# Designing a minibinder for a bacterial FAS1-like dehydratase domain

The target is a bacterial protein containing a FAS1-like dehydratase domain.

Target sequence: MADSSMIGLVTSHGTIEVEKGRLAFFAKAIGETDPVYTDLAAARDAGHPTLPVPPTFLVCLNGEVARPFNVLAKLKLDLARILHAEQAWTYHRMAYVGDTLSFETKIDEVYDKKGGALHFVVQNTRVTNQNGEHVADLRSALVERKMQ

Our starting point is a 71-residue minibinder: MKVKRPIKIKASEIELLDGFPPVSKAQLVFIAELMLELSPSPDGELEVEVDVNPETNSFPIRVLPEGDFDD

Predicted structure:
């Protein structure tokens, strides 16, 4: 079980390039129809230098970066009792197709509620681009529901 | 085949600042469905709550079984 001594521990890190085809597949799969994400002329008419990354796509990229780290095993959480209770985004800079994004995820908070019946682990992911510029912060709250 | 739980979404579209495209309902539904699919066995109706801070382009999305986060 994760505890407060783990605050600041890096649970995953890595880099990934934003590929046009992957973005197009994501948009189609979720039913996103805004041409700004798939049509270069539409993106430029909207004031972007190329195709922008939709705000929620960063979750997919972070998931891929994190996969080899087996984060849930590191947190010692019981998968049968987990709720992904919160996802939060804070954007500082637009990301675009062709960017190489770096993700670094750390444990930010560990706490209990309801007398220990709910155990929360909160992680923050810092996203930076190829120039070292801060793109976004992603926040994830996992809760383990204890059997008692 | 997975069985999807009922999902309520209180927000339809979120405007961000400084030329960011809006966060569409499709994107919000995707995140809520992903969070539900990764959460084995919550029973009952889930509710998506979204708070927007226009000064920082931030938006938390919470998927709550009724009562689990009340203190």
């Amino acid at each position: 079980m994760a505890d407060s001594s783990m605050i600041g521990l890096v649970t995953s890190h890595g880099t990934i390039e934003v590929e046009k085809g992957r973005l197009a597949f994501f948009a189609k799969a979720i039913g996103e129809t805004d041409p700004v994400y798939t049509d270069l002329a539409a993106a430029r008419d909207a004031g972007h230098p190329t195709l922008p990354v939709p705000p929620t796509f960063l979750v997919c990229l972070n998931g891929e970066v994190a996969r080899p780290f087996n984060v849930l095993a590191k947190l010692k959480l019981d998968l049968a009792r987990i709720l992904h209770a919160e996802q939060a985004w804070t954007y500082h800079r637009m990301a675009y197709v062709g960017d190489t994004l770096s993700f670094e995820t750390k444990i930010d908070e560990v706490y209990d509620k309801k007398g220990g019946a709910l155990h929360f682990v909160v992680q923050n992911t810092r996203v930076t681009n190829q120039n070292g510029e801060h793109v976004a912060d992603l926040r994830s709250a996992l809760v383990e529901r204890k059997m008692q | 085949m997975k069985v999807k739980r009922p999902i309520k979404i209180k927000a339809s579209e979120i405007e961000l600042l400084d030329g960011f495209p809006p966060v569409s309902k499709a994107q919000l539904v995707f995140i809520a469905e992903l969070m539900l699919e990764l959460s084995p066995s919550p029973d009952g109706e889930l509710e998506v709550e979204v708070d927007v801070n226009p000064e920082t382009n931030s938006f938390p999305i919470r998927v709550l079984p009724e009562g689990d986060f009340d203190d």

The site centers on a target strand running from I82 to Y91, flanked by loops and by helices bearing F26, I30, T56 and V59. The binder lays its second strand alongside the target's, with its helix and loops covering the neighboring surface.

All structures and binding effects here are computed predictions, with nothing measured. Each design mutates the current lead, the best binder so far, and is compared with it.

## Design 1: I31M, S41A, P60I

The binder's helical I31 rests against target T56, V59, Q87 and W89. Its S41 has no stable contact, and P60 only grazes the target strand.

The predicted interface becomes much stronger, making this the current lead. M31 keeps the same partners, A41 stays free, and I60 packs against target A88. Methionine's flexibility may improve the fit, and replacing proline may regularize the binder strand, but their contributions can't be separated.

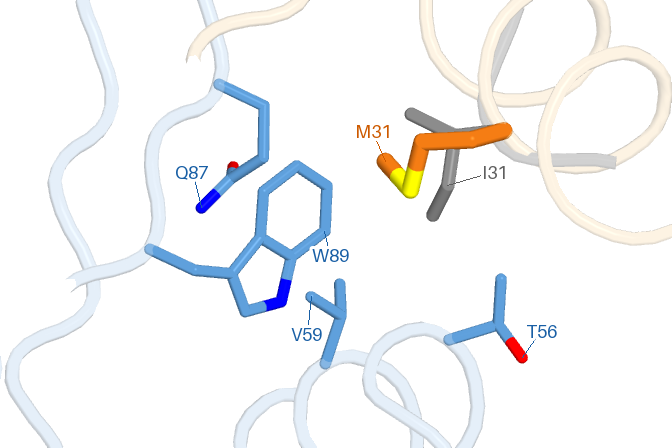
I31M beside target T56, V59, Q87 and W89, with the old side chain gray, the new one orange and target residues blue. Here and below, any dashes link polar atoms that lie close in one sampled model; a bond that most other predictions lack is treated as absent in the text.

## Design 2: P21L, F30Y, M31I

The binder's P21 nestles against target Y37, H48, P52 and M94, and F30 against F26, I30, T56 and C60. M31I undoes the earlier helix mutation.

Predicted affinity falls. L21 shifts to target Y91, Y30 loses C60, and I31 loses V59 and Q87. Looser helix packing is a plausible cause.

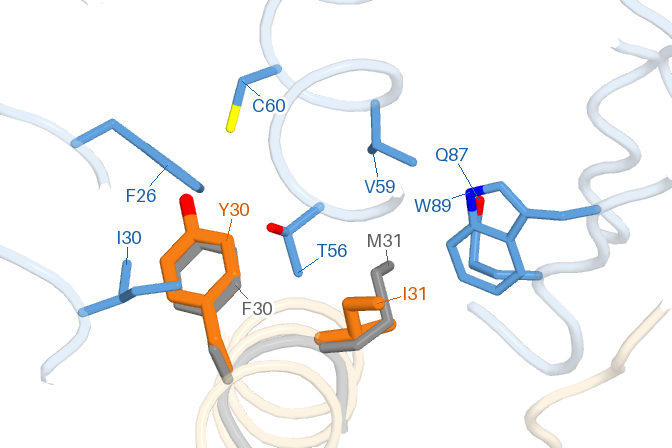
F30Y and M31I with target F26, I30, V59 and W89.

## Design 3: E55D, T56K, D68E

Binder E55 is free, its neighbor T56 skims target T90 and Y91, and D68 forms a salt bridge with target R145.

Binding probably stays about the same, so the lead stands. D55 and K56 make no lasting contact, while E68 preserves the bridge, as its unchanged charge would suggest.

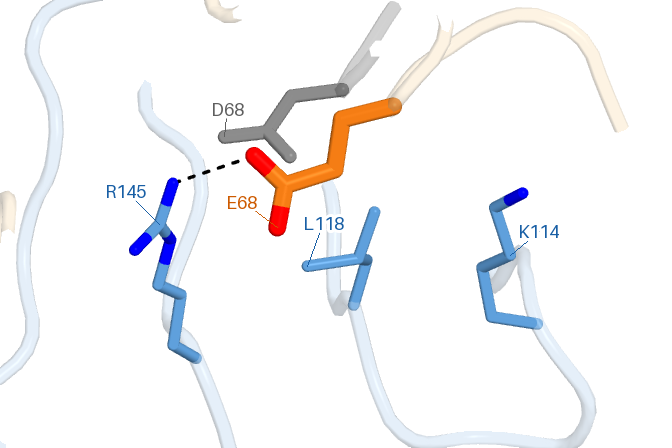
D68E near target K114, L118 and R145.

## Design 4: L38F, I61Q, R62K

The lead's L38 has no stable partner. Its I61 pairs backbones with target Q87 and packs against W89, while R62 bridges to target E86.

Our model estimates diminished binding. F38 only brushes target I82, and the salt bridges from binder positions 62 and 68 disappear. Q61 keeps its contacts, but a polar amide likely suits the tryptophan less well than isoleucine does.

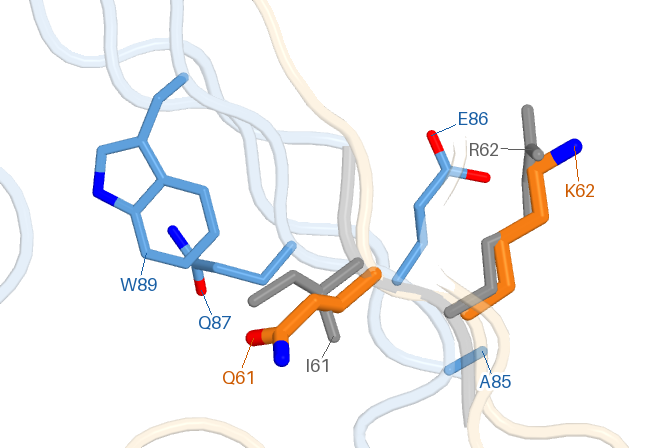
I61Q and R62K facing target E86, Q87 and W89.

## Design 5: F30L, L34I, G67E

Binder F30 covers the patch around target F26 and I30, L34 is free, and G67's backbone hydrogen-bonds to target K114.

The modelled interaction is essentially unaffected, and the lead stays. L30 retains only target I30, I34 grazes C60, and the K114 bond and R145 bridge vanish. These contacts appear dispensable here.

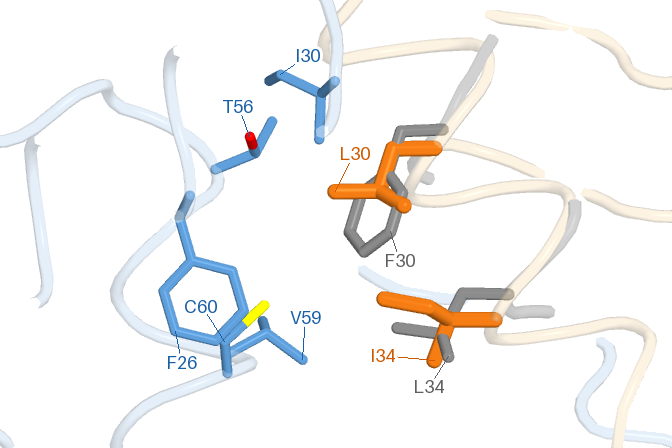
F30L and L34I near target F26, I30 and C60.

## Design 6: L16F, Q27I, F69H

Binder L16 touches target Y91, Q27 hydrogen-bonds to E32, Y37 and T56, and F69 lies against L83, A85, F120 and V143.

The predicted interface weakens. F16 and H69 disengage, while I27 packs against target I30, P55 and T56. Isoleucine's side chain cannot hydrogen-bond, so it may leave glutamine's polar partners unsatisfied.

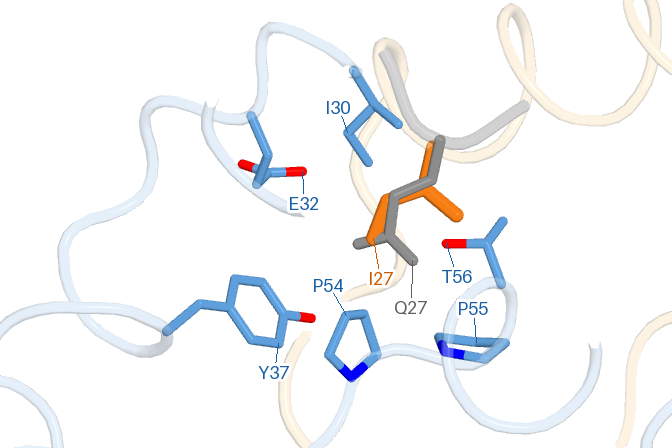
Q27I among target I30, E32, Y37 and T56.

## Design 7: F30L, N57F, I61Q

Binder F30 sits on the target's F26 patch, while N57 and I61 pair backbones with target Y91 and Q87.

Predicted affinity drops sharply, and the binder can't be placed reliably enough to read contacts. F30L was tolerated earlier, so suspicion falls on the strand mutations, especially I61Q, which also appeared in design 4.

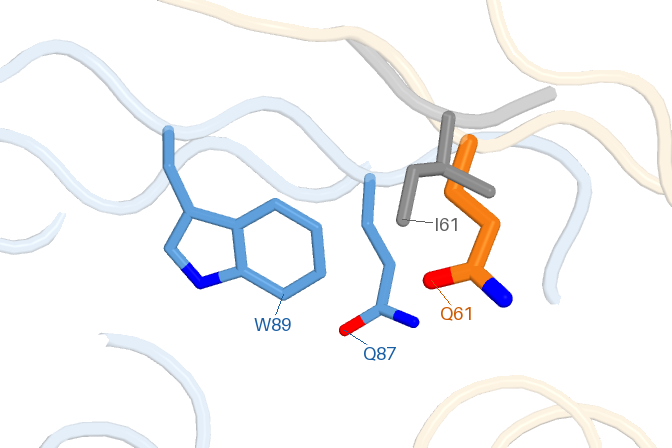
I61Q with target Q87 and W89.

## Design 8: N57Y, F59W, D70E

Next to N57 and its pairing with target Y91, binder F59 hydrogen-bonds to W89's backbone and packs against P55 and W89. Binder D70 skims target K114.

Binding probably deteriorates. Y57 adds packing against target Y91, W59 keeps the same partners, and E70 is free. The contacts don't explain the loss, though tryptophan may be too bulky.

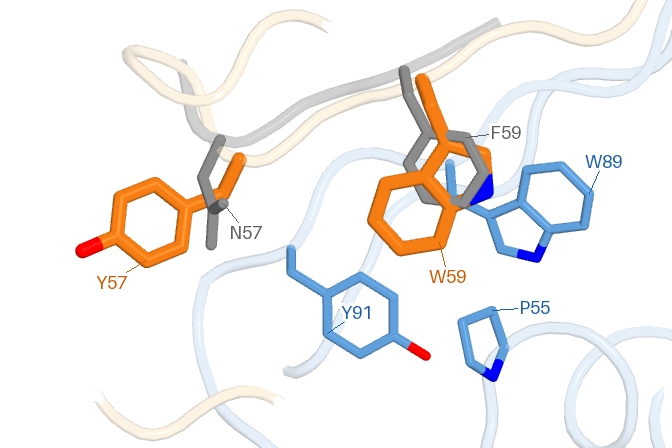
F59W and N57Y beside target P55, W89 and Y91.

## Design 9: P21M, L38V, F59A

Binder P21 sits by target Y37 and M94, L38 is free, and F59 spans target P55 and W89.

Our model estimates little change in binding, and the lead is retained. M21 moves to target P55 and Y91, V38 stays free, and A59 still pairs with and touches W89. Binder P22 takes over target Y37 and P52, perhaps compensating for the smaller side chain at 59.

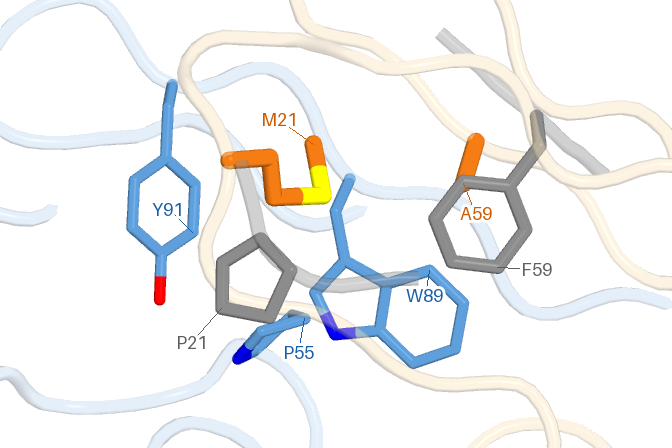
P21M and F59A near target P55, W89 and Y91, with the old binder overlaid on the new pose.

## Design 10: F30I, F69Y, D71S

Binder F30 and F69 cover hydrophobic patches around target F26 and F120, respectively, while D71 grazes target K113.

The predicted interaction neither benefits nor suffers, leaving the lead in place. I30 touches only the target's I30, Y69 disengages, and S71 skims target K114. Neither phenylalanine seems essential.

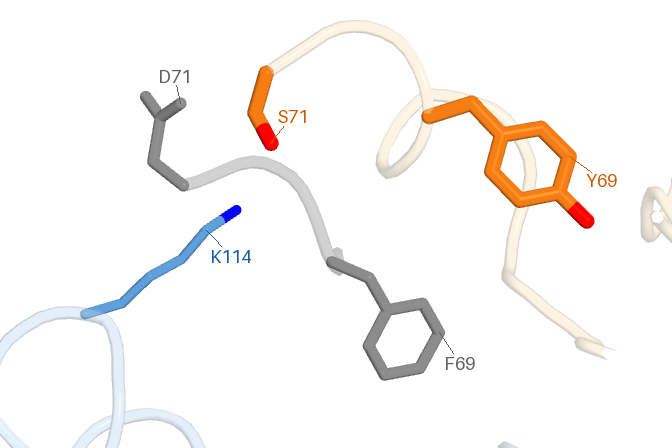
F69Y and D71S near target K114, with the old binder overlaid on the new pose.

## Design 11: P42I, L46V, T56E

Binder P42 and L46 have no stable partners, and binder T56 only brushes target T90 and Y91.

The predicted interface strengthens, and this becomes the current lead. I42 packs against target L83, while neighboring A41 gains packing on R81 and L83 and a backbone bond to I82. V46 and E56 remain peripheral, which suggests that removing proline lets the loop settle onto the target strand.

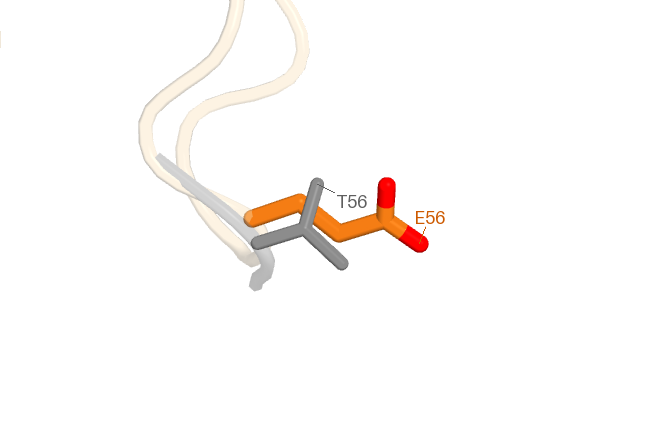
T56E on the binder, with no target residue near enough to draw.

## Design 12: L17P, E33Q, D68E

Binder L17 and E33 make no lasting contact, while D68 bridges to target R145.

Predicted affinity is neither raised nor lowered, so the lead holds. P17 and Q33 stay off the target and E68 keeps the bridge, consistent with a largely preserved interface.

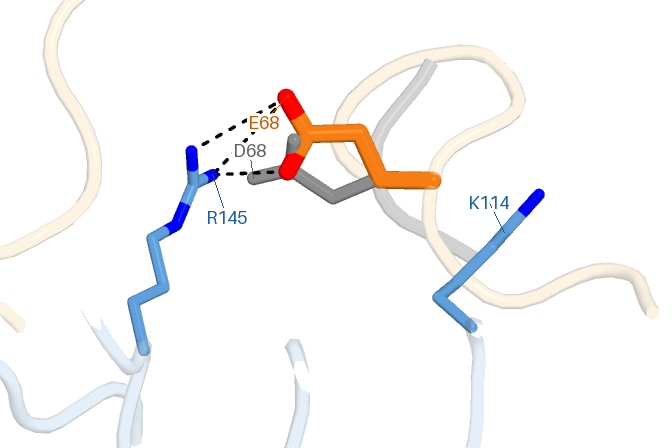
D68E beside target K114 and R145.

## Design 13: I60T, R62H, D68N

Binder I60 packs against target E86 and A88, while R62 and D68 bridge to target E86 and R145.

Binding probably persists unchanged, as does the lead. T60 and H62 keep their packing, but both salt bridges go. Exposed charge pairs often contribute little because water competes for them, which may apply here.

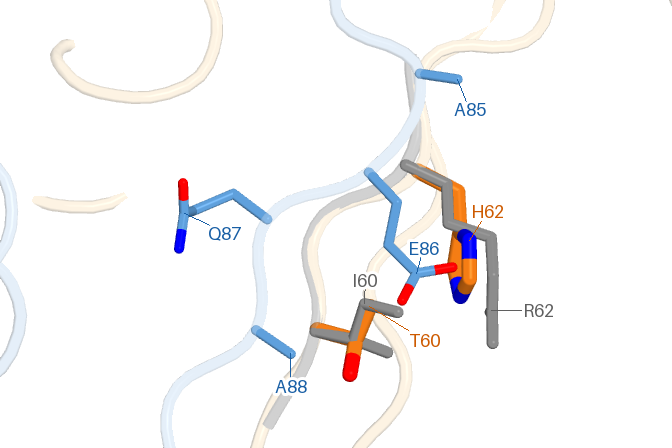
I60T and R62H facing target E86 and A88.

## Design 14: S39V, S58L, I61S

Binder S39 touches target L83 and hydrogen-bonds to H84's backbone. S58 rests on target T90, and I61 on W89.

Our model estimates greatly diminished binding. V39 disengages, L58 only grazes the target strand, and S61 keeps its backbone pairing but no longer reaches W89. Losing both a hydroxyl anchor and hydrophobic cover could explain the drop.

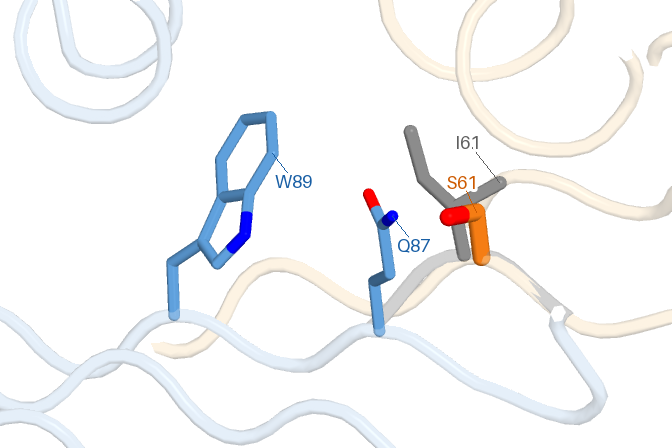
I61S opposite target Q87 and W89.

## Design 15: Q27Y, I42Y, I61N

Binder Q27 hydrogen-bonds to target E32 and T56, I42 touches L83, and I61 lies against W89.

The modelled interaction suffers badly. Y27 packs broadly but loses those hydrogen bonds, while Y42 keeps target L83 and adds a bond to H84's backbone. N61 retains its contacts, yet again puts a polar group by W89. Positions 27 and 61 are the likelier culprits.

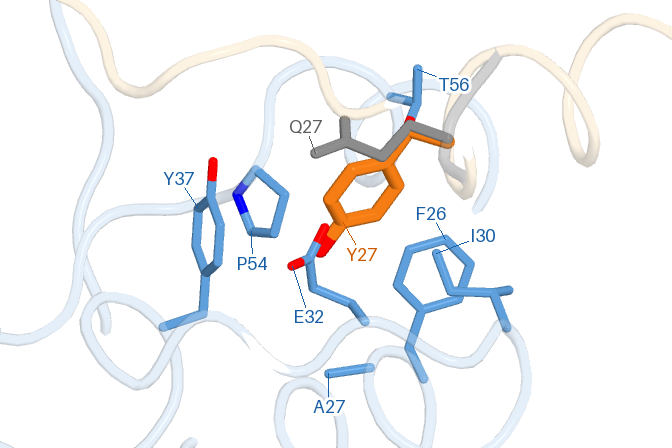
Q27Y among target F26, E32, Y37 and T56.

## Design 16: P21R, S58R, F59W

Binder P21 contacts target Y37, P52 and M94. S58 touches T90, and F59 packs against P55, T56 and W89.

The predicted interface becomes weaker despite a new salt bridge from R21 to target D34. R58 keeps T90, but W59 loses T56, and binder L16 and V23 leave target P55. As in design 8, tryptophan may crowd this spot.

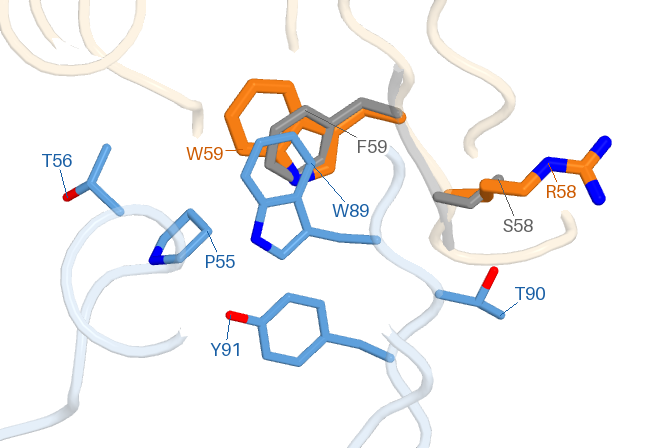
F59W and S58R near target P55, W89 and T90.

## Design 17: E33Q, E47R, D68E

Binder E33 and E47 have no stable partners, and D68 pairs with target R145.

Predicted affinity rises, giving a new lead. Q33 and R47 stay off the target and E68 keeps the bridge, while binder P40 gains target L79 and A41's backbone bonds to R145. Design 12 shared two of these mutations, so E47R may help indirectly, or L17P may have masked a benefit there.

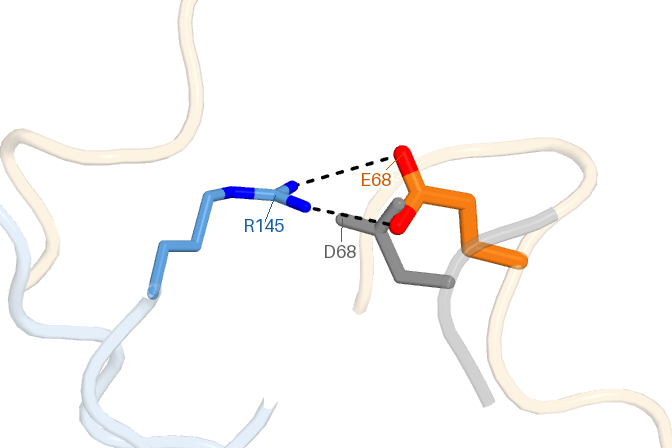
D68E with target R145.

## Design 18: F20E, N57W, F59M

Binder F20 covers target Y91, R93 and M94, N57 hydrogen-bonds to Y91, and F59 packs against P55, T56 and W89.

Binding probably stays level, so the lead is kept. E20 disengages, but W57 spreads across target Y91, H92 and R93, possibly replacing the lost aromatic cover. M59 still pairs with and touches W89.

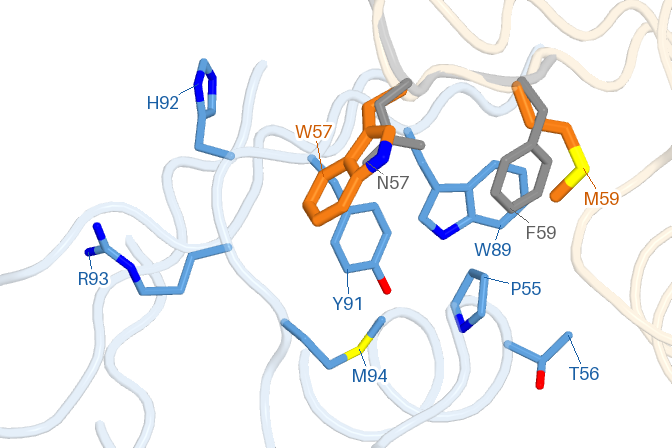
N57W and F59M near target W89, Y91, H92 and R93.

## Design 19: G19H, M31R, A41I

Binder G19 skims target H48, M31 packs against T56, V59 and W89, and A41's backbone bonds to I82 and R145.

Our model estimates reduced binding. H19 is free, and R31 hydrogen-bonds to target Q87 but brings charge into a largely hydrophobic spot. I41 keeps its packing yet loses both backbone bonds, perhaps because its branched side chain holds the loop away.

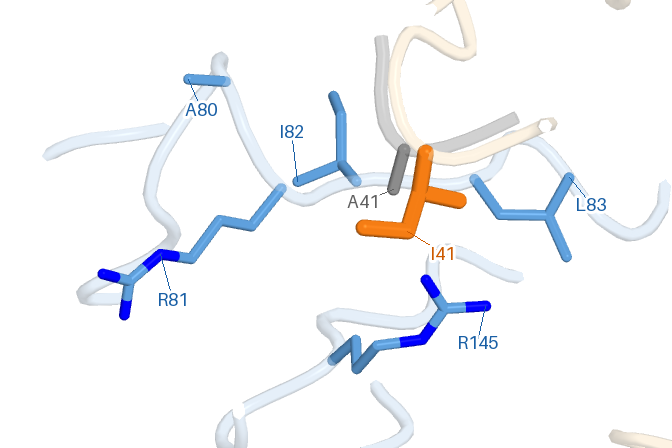
A41I beside target R81, I82, L83 and R145.

## What this target wants from a binder

Design 17 is the best overall, with a confidently modelled interface and much stronger predicted binding than the start. It carries I31M, S41A, P60I, P42I, L46V, T56E, E33Q, E47R and D68E.

Final sequence: MKVKRPIKIKASEIELLDGFPPVSKAQLVFMAQLMLELSPAIDGEVRVEVDVNPEENSFIIRVLPEGEFDD

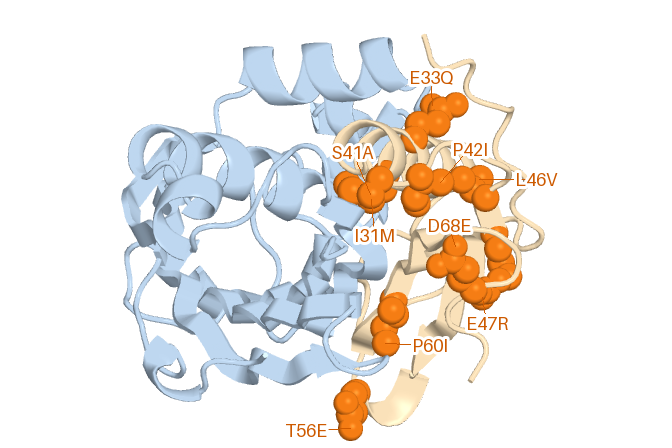
The final complex, with the target pale blue, the binder pale orange and mutated side chains as orange spheres.

Since mutations came in groups, individual preferences remain inferences. The predictions favor a binder strand whose positions 57, 59, 61 and 63 pair with target Y91, W89, Q87 and A85, with hydrophobic I61 against W89. On the helix, they favor flexible, nonpolar M31 by target V59 and W89, and hydrogen-bonding Q27 by E32 and T56. In the following loop, they favor S39's hydroxyl, a small A41 and a hydrophobic I42 along target I82 to H84.

The salt bridges and the phenylalanines at binder positions 20, 30, 59 and 69 look more negotiable. The predictions argue against polar residues at 61, tryptophan at 59, charge at 31, replacing glutamine at 27 with a hydrophobic or aromatic residue, and bringing proline back at 42 or 60.